The target is a nucleotidyltransferase family protein from Alkalicoccobacillus.

Target sequence: MMLSLLSKLQNAFDEMNVTWAVGGSLMLQLRGLSTIPNDIDLLVTEEDAPKLIQQLNSIGTPLEMPKKQTVLTSSTFAKYDFDGVGVDVMVNFGVKHEKGTYICLLDHDSISDNPMTSGHAYPLSALEDWYVLYLLMPNRESKVALIEKHFMKEGIRKPHLFERALRQPLPEHVELKIFEMLGLP

Starting binder sequence: MPRQIEVKSLKELKKEFLKYADPPIILRFYYSEKEGAYYAYLFVWSPSGRIDKVIRVRLTEEDLKQ

Backbone model:
Amino acid sequence: MMLSLLSKLQNAFDEMNVTWAVGGSLMLQLRGLSTIPNDIDLLVTEEDAPKLIQQLNSIGTPLEMPKKQTVLTSSTFAKYDFDGVGVDVMVNFGVKHEKGTYICLLDHDSISDNPMTSGHAYPLSALEDWYVLYLLMPNRESKVALIEKHFMKEGIRKPHLFERALRQPLPEHVELKIFEMLGLP
Amino acid sequence: MPRQIEVKSLKELKKEFLKYADPPIILRFYYSEKEGAYYAYLFVWSPSGRIDKVIRVRLTEEDLKQ
Repeated sequence: MMLSLLSKLQNAFDEMNVTWAVGGSLMLQLRGLSTIPNDIDLLVTEEDAPKLIQQLNSIGTPLEMPKKQTVLTSSTFAKYDFDGVGVDVMVNFGVKHEKGTYICLLDHDSISDNPMTSGHAYPLSALEDWYVLYLLMPNRESKVALIEKHFMKEGIRKPHLFERALRQPLPEHVELKIFEMLGLP
Repeated sequence: MPRQIEVKSLKELKKEFLKYADPPIILRFYYSEKEGAYYAYLFVWSPSGRIDKVIRVRLTEEDLKQ
């Protein structure tokens, strides 16, 4: 159900030539990490967000945004229901923390082209970006551990994303984790 | 891996900082449990956005009081 929906969405987005990627738990699962996603998390560039959102408004059921906002930020945030499957859309997704707000930029450097499941090549956001995001979010220790286990086994693939993250304000404990991943003192 | 350079004094680290006033440089202070000492770090980015080098100094007790 979730993957068949993702394939339909990808087909629609490909016709529109938008820059987007799968994030969150579904991205982890598609990379072979042991987690069960509840929703489809989509990242899209600010430039392409209006076209992608217009398409989703026409084929899905828009949902009201939760009134309870936490540390998560997005310049545009939309939620949809597709026959019981939730789809979230985020633009310039970020996390507030004690030293500021970290913004995870989506661009061609942060998107993977690797085909993984069902013969489809889904655009996947980077594990490195989500490692930083999950370190900043409350109650995501299991996701952090899954990604760390993967990095210990396979190594990091996009060290420049960690380096890019260090240019923004981050809590010390997050910076130290990034230094560890980069092999820095 | 970026180049790692260790200088001998905080004065030398500050001198290195001045060489890179235009490039984005981040100065960090923290304790290295592996080394058992406090260090100051300069991170020098290349124009492409990668870390070009890391320059560090082991801090003395006098350094920590300043």

All structures and binding outcomes described here are computed predictions, not measurements.

The first mutant, R28H+Y41H, has lower predicted affinity than the starting design. It puts histidines on the binder's second and third strands. Neither design settles into a reliable position on the target, so there are no contacts to explain the difference.

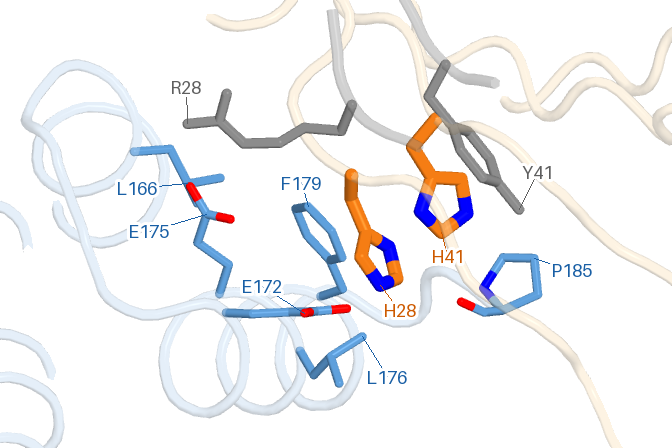
R28H+Y41H near target Glu175, Phe179 and Pro185, with old side chains in gray, new ones in orange and target residues in blue. Throughout, dashed lines are the polar contacts of just the one model drawn; a bond that most other predictions lack is treated as absent in the text.

R28H+Y41L+F43V+W45A is predicted to be harmful. Besides replacing the binder's Arg28, it trades three aromatic side chains on the third strand for smaller aliphatic ones. That leaves less surface to bury, although the placement is too uncertain to confirm this as the cause.

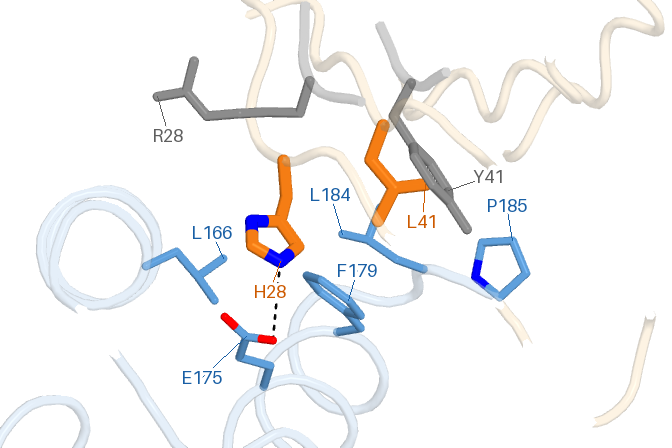
R28H and Y41L near target Leu166, Glu175 and Phe179, with the old binder superimposed on the new pose.

With M1L+P24D+R50L, predicted binding is reduced. All three changes lie in binder loops, and together they make the protein more negative. The model again finds no dependable binding mode, and the starting design remains the best design so far.

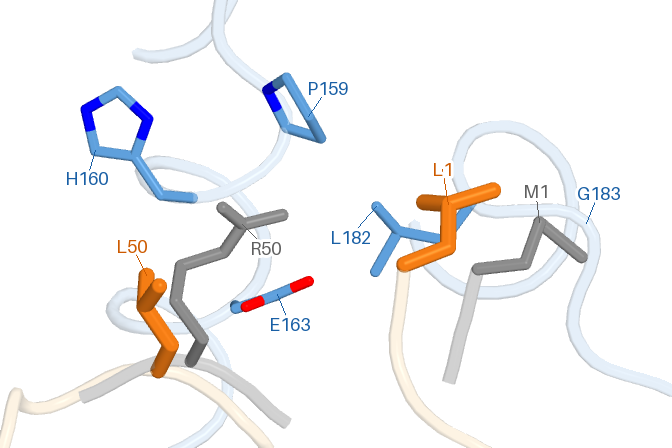
R50L and M1L near target His160, Glu163 and Leu182.

M1Y+R28E+G49Y+R50T also lowers predicted affinity. The binder gains two loop tyrosines and loses two arginines, one of them to the opposite charge. Without a trustworthy complex, the loss cannot be traced to any contact.

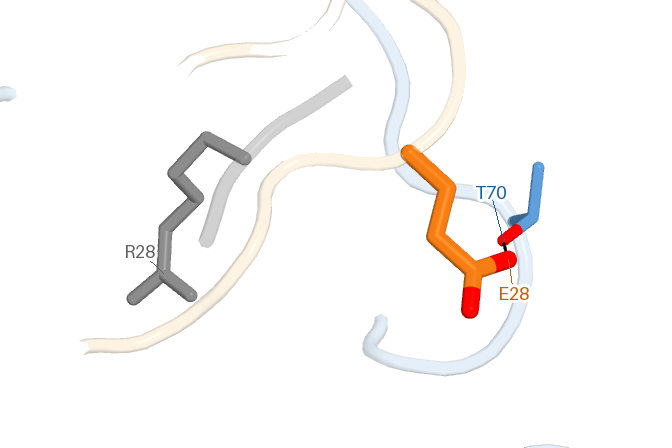
R28E near target Thr70, with the old binder superimposed on the new pose.

The single change I26K is predicted to be helpful, and it gives the binder a well-defined position on the target. On the second strand, Lys26 forms a salt bridge with target Glu175 and a hydrogen bond to the backbone of target Leu166, while lying against Leu166, Glu175 and Phe179. Lysine seems to suit this spot because its hydrocarbon stem can pack as isoleucine would, while its charged tip reaches oxygen atoms that isoleucine cannot bond with. This mutant becomes the best design so far.

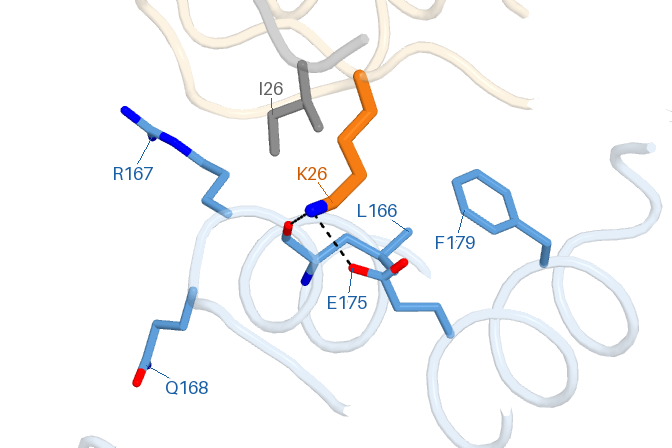
I26K with target Leu166, Gln168, Glu175 and Phe179.

R50K+I51L reduces predicted binding. In the best design so far, the binder's Arg50 rests against target His160 and Glu163 and pairs with the latter's charge, while its Ile51 touches Glu163 and hydrogen-bonds to it through the main chain. Although both changes are conservative, the mutant has no reliable pose. The loop may need arginine's reach, isoleucine's branching or both.

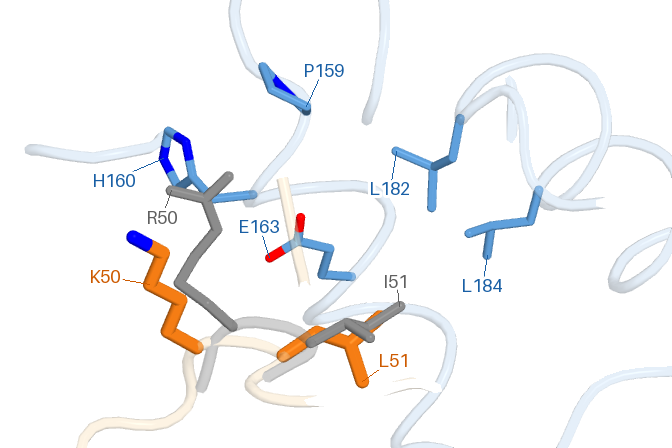
R50K+I51L near target His160, Glu163 and Leu184.

Predicted affinity is much lower for K26M+R28Q+W45F+R50V, and the binding mode becomes uncertain. The changes remove the binder's salt bridges from Lys26 to target Glu175 and from Arg50 to target Glu163. They also remove the side chains of Arg28 and Trp45, which hydrogen-bond to the target backbone at Pro185 and Glu163, respectively. The replacements are all uncharged, and the combined loss of polar anchors probably explains the drop.

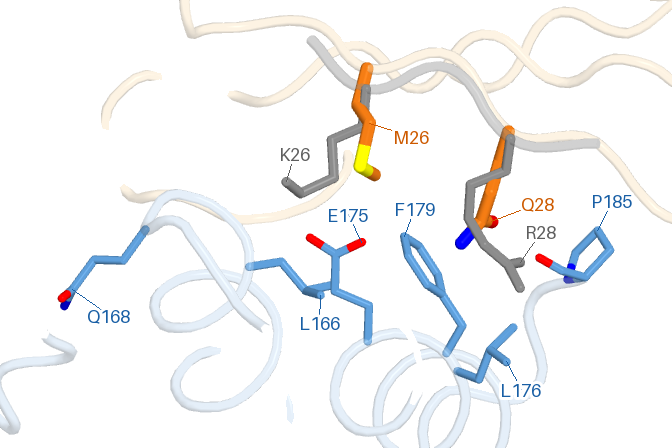
K26M and R28Q near target Leu166, Glu175, Phe179 and Pro185, with the mutant superimposed on the earlier pose.

P24Q+W45R+G49N is predicted to be very harmful. Before the changes, the binder's Pro24 and Trp45 both lie against target Arg167, Trp45 also covers target Leu166, and Gly49 only grazes the same helix. Afterward, no placement is convincing. An arginine at binder position 45 would give up the aromatic face and bring a positive charge toward Arg167, though the loop changes may contribute too.

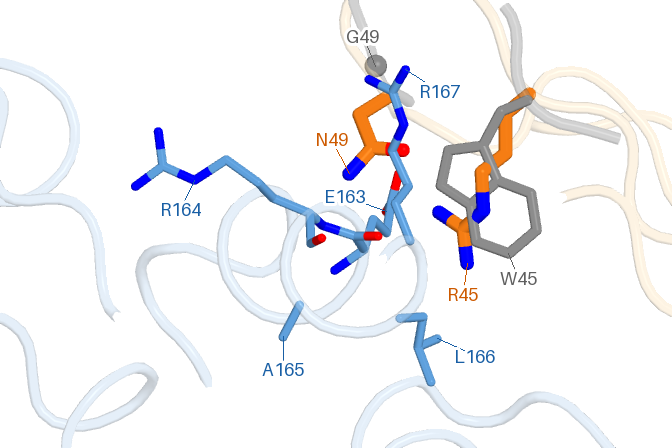
W45R and G49N near target Glu163, Leu166 and Arg167, with the mutant superimposed on the earlier pose.

Q4V+Y30F+E33K improves predicted binding and is carried forward. The binder shifts on the target. Its Tyr30 had touched target Pro185, whereas Phe30 nestles against Glu172, Glu175, Leu176 and Phe179 on a target helix. Losing the hydroxyl plausibly makes the ring easier to bury there. The binder's Val4 now meets Pro185, where Gln4 had no lasting contact, and Lys33 makes none.

In the new position, the binder's Lys26 gains a hydrogen bond to the backbone of target Gln168, while its Arg28 lets go of target Phe179 and Pro185. The benefit belongs to the three changes as a set.

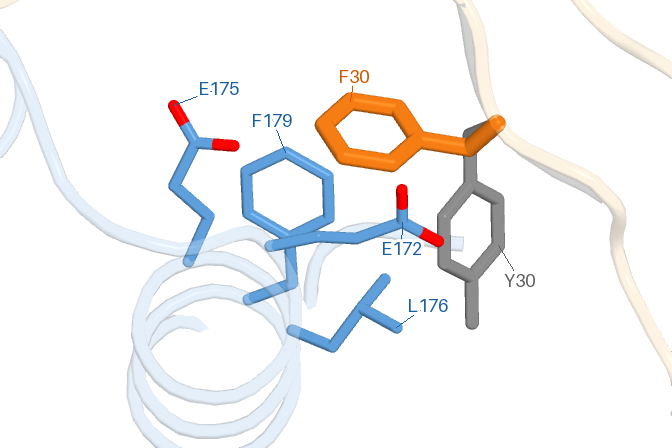
Y30F with target Glu172, Glu175, Leu176 and Phe179, with the old binder superimposed on the new pose.

P2M+F17K+P23K+F43L has higher predicted affinity and becomes the best design so far. The binder's Met2 keeps proline's contact with target Leu184 and also reaches target Glu163, although its neighbor Met1 leaves target Gly183. Binder Leu43 meets target Phe179 as phenylalanine did, so an aromatic ring is not required there. Neither new lysine steadily touches the target. Methionine's longer reach may help, but it is not tested alone.

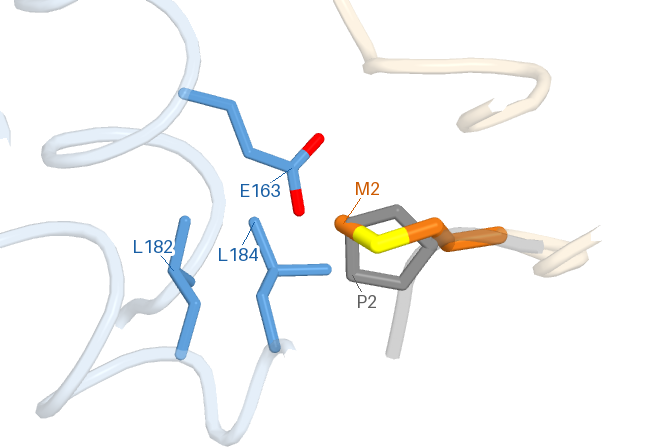
P2M with target Glu163, Leu182 and Leu184.

For F30R+L43N+R50M+I51Y, predicted binding is sharply reduced and the pose is no longer dependable. The binder's Phe30 and Leu43, which both cover target Phe179, give way to polar side chains that are costly to bury. Meanwhile, methionine cannot replace the salt bridge from binder Arg50 to target Glu163, and tyrosine adds bulk at position 51. Both ends of the interface are probably disturbed.

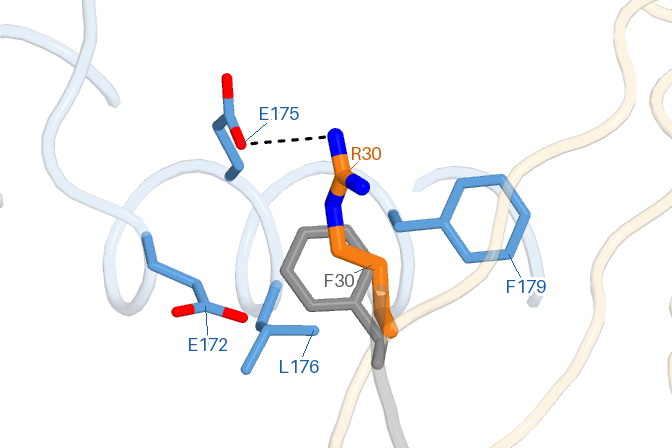
F30R near target Glu172, Glu175, Leu176 and Phe179.

R28K+Y41Q+R50K is predicted to be strongly harmful, leaving the binder without a clear placement. In the best design so far, binder Arg28 and Arg50 form salt bridges with target Glu175 and Glu163, respectively. Binder Tyr41 lies against target Phe179 and Pro185 and hydrogen-bonds to the Pro185 backbone. Both positive charges survive in the mutant, which suggests that arginine's shape, the tyrosine ring or both matter beyond net charge.

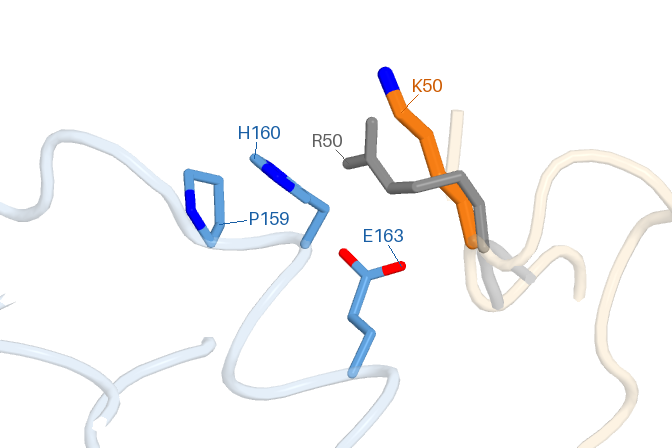
R50K near target Pro159, His160 and Glu163.

K26E alone gives much lower predicted affinity. The binder's Lys26 had bonded to target Glu175 and to the backbone of Leu166 and Gln168, but Glu26 merely brushes Leu166. A carboxylate cannot donate those hydrogen bonds and should be repelled by Glu175. The effect spreads: binder Arg28 takes up a bond to the Leu166 backbone, but Trp45 loses its bond to target Glu163 and Pro24 leaves target Arg167. Together with I26K, this singles out Lys26 as an anchor.

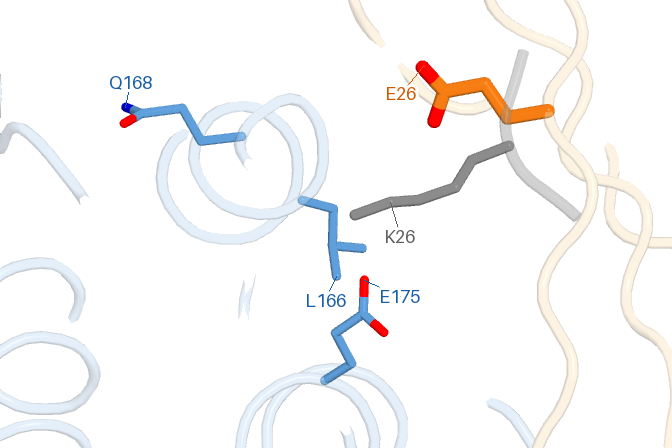
K26E with target Leu166, Gln168 and Glu175.

With F30A+S32D+G49R, predicted affinity is lower. The binder's Ala30 retains none of phenylalanine's steady contacts with target Glu172, Glu175, Leu176 and Phe179, although binder Arg28 moves onto Phe179. Binder positions 32 and 49 only skim the target before and after. The missing ring is therefore the likeliest cause.

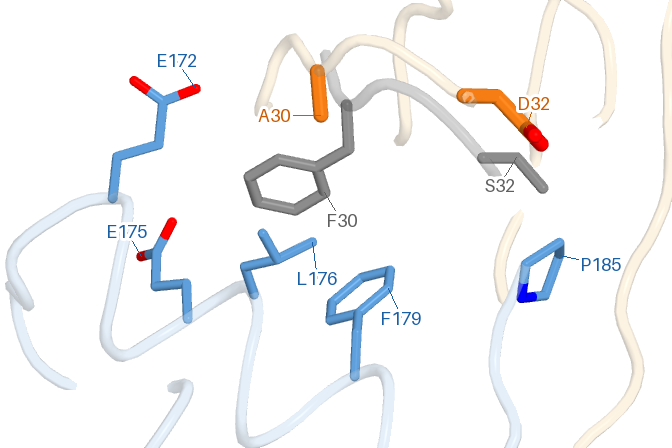
F30A and S32D with target Glu172, Leu176, Phe179 and Pro185.

P24D+F29I is predicted to be helpful, and both changes are kept. The binder's Pro24 simply rested against target Arg167, whereas Asp24 forms a salt bridge with it. Binder position 29 remains in only marginal contact with target Glu172, so the new charge pair is the more plausible source of the gain. P24D also appeared in the unfavorable M1L+P24D+R50L mutant, but with different companions and no established pose.

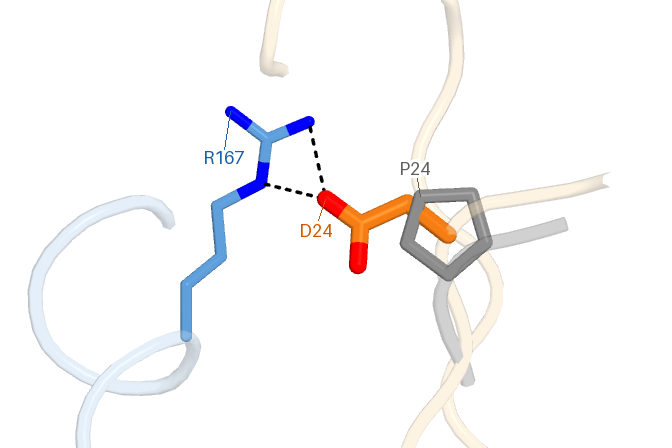
P24D with target Arg167.

Predicted binding is improved by L10Y+L18E+K53V, which becomes the best design so far. Positions 10 and 18 lie in the binder's helix and position 53 on its fourth strand. None makes steady contact with the target before or after, so the contacts do not explain this result.

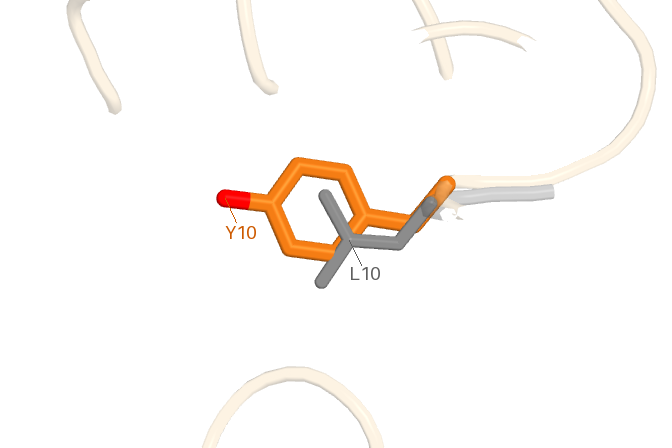
L10Y, with no target residue close enough to be drawn.

W45L+I51P greatly reduces predicted binding, and the model cannot place the mutant reliably. Leucine lacks the ring with which binder Trp45 covers target Leu166 and Arg167, as well as the NH that bonds to the Glu163 backbone. Proline has no main-chain NH, so it probably breaks the bond from binder Ile51 to target Glu163. Either loss could loosen the grip on this helix.

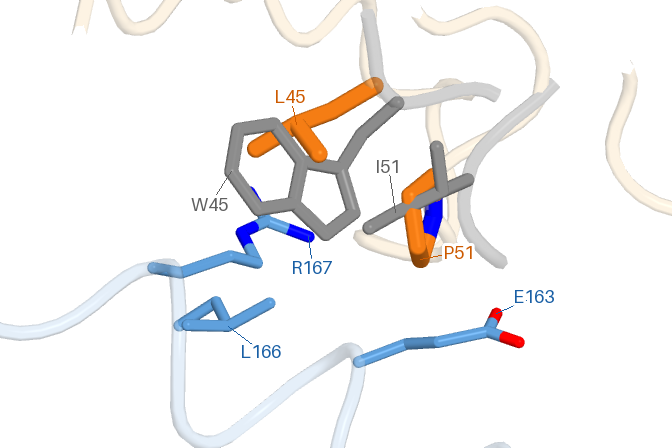
W45L+I51P near target Glu163, Leu166 and Arg167, with the mutant superimposed on the earlier pose.

V4L+W45Q+V54Q is predicted to be very harmful and likewise leaves the pose uncertain. The binder's Val4 and Val54 had touched target Pro185 and Leu184, respectively. Leucine may crowd the first site, and glutamine is a polar substitute at the second. Glutamine at binder position 45 can donate a hydrogen bond but lacks tryptophan's broad face. Every mutant that replaces Trp45 fares worse, though always with other changes present.

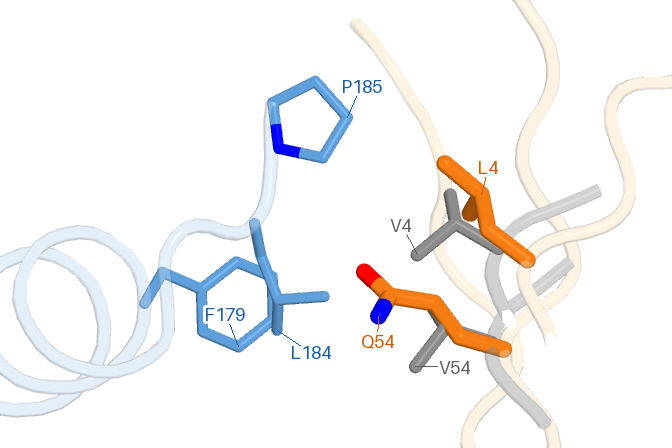
V4L and V54Q near target Phe179, Leu184 and Pro185, with the mutant superimposed on the earlier pose.

The best design overall combines I26K, Q4V+Y30F+E33K, P2M+F17K+P23K+F43L, P24D+F29I and L10Y+L18E+K53V. Its predicted affinity is much higher than that of the starting design, and its interface is modelled with confidence.

Final binder sequence: MMRVIEVKSYKELKKEKEKYADKDIKLRIFYSKKEGAYYAYLLVWSPSGRIDVVIRVRLTEEDLKQ

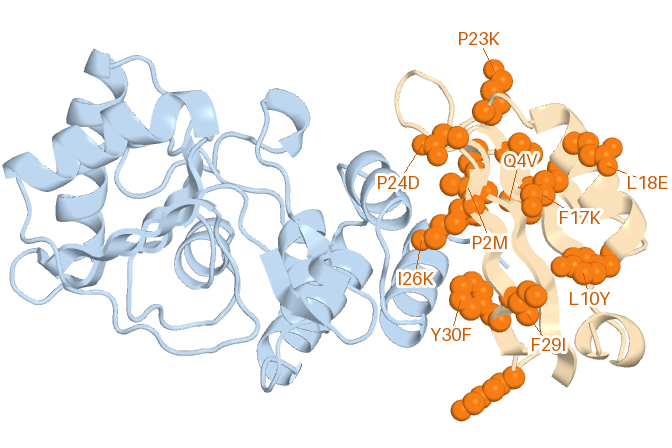
The whole final complex, with the target in pale blue, the binder in pale orange and side chains that differ from the start as orange spheres.

The predictions favor a binder that covers the target's C-terminal helices and tail with a hydrophobic patch flanked by complementary charges. The clearest preference is for lysine at binder position 26, which engages target Glu175 and the backbone of Leu166 and Gln168. Binder Arg28 also pairs with Glu175, despite lying near the like charge of target Lys99, while Arg50 pairs with target Glu163 and Asp24 with target Arg167.

The favored patch places binder Phe30, Tyr41 and Leu43 around target Phe179, and Trp45 over target Leu166 and Arg167. Hydrogen bonds from Tyr41 to target Pro185, and from Trp45 and the Ile51 backbone to target Glu163, appear to hold it in register. The target's tail, Leu184 and Pro185, is met by binder Met2, Val4, Val54 and the side chain of Arg56.

Above all, the predictions argue against a negative charge at binder position 26. On evidence from combined changes, they also disfavor a small or charged residue at 30, polar replacements at 41, 43 and 54, any loss of Trp45, proline at 51, and even the exchange of Arg28 or Arg50 for lysine.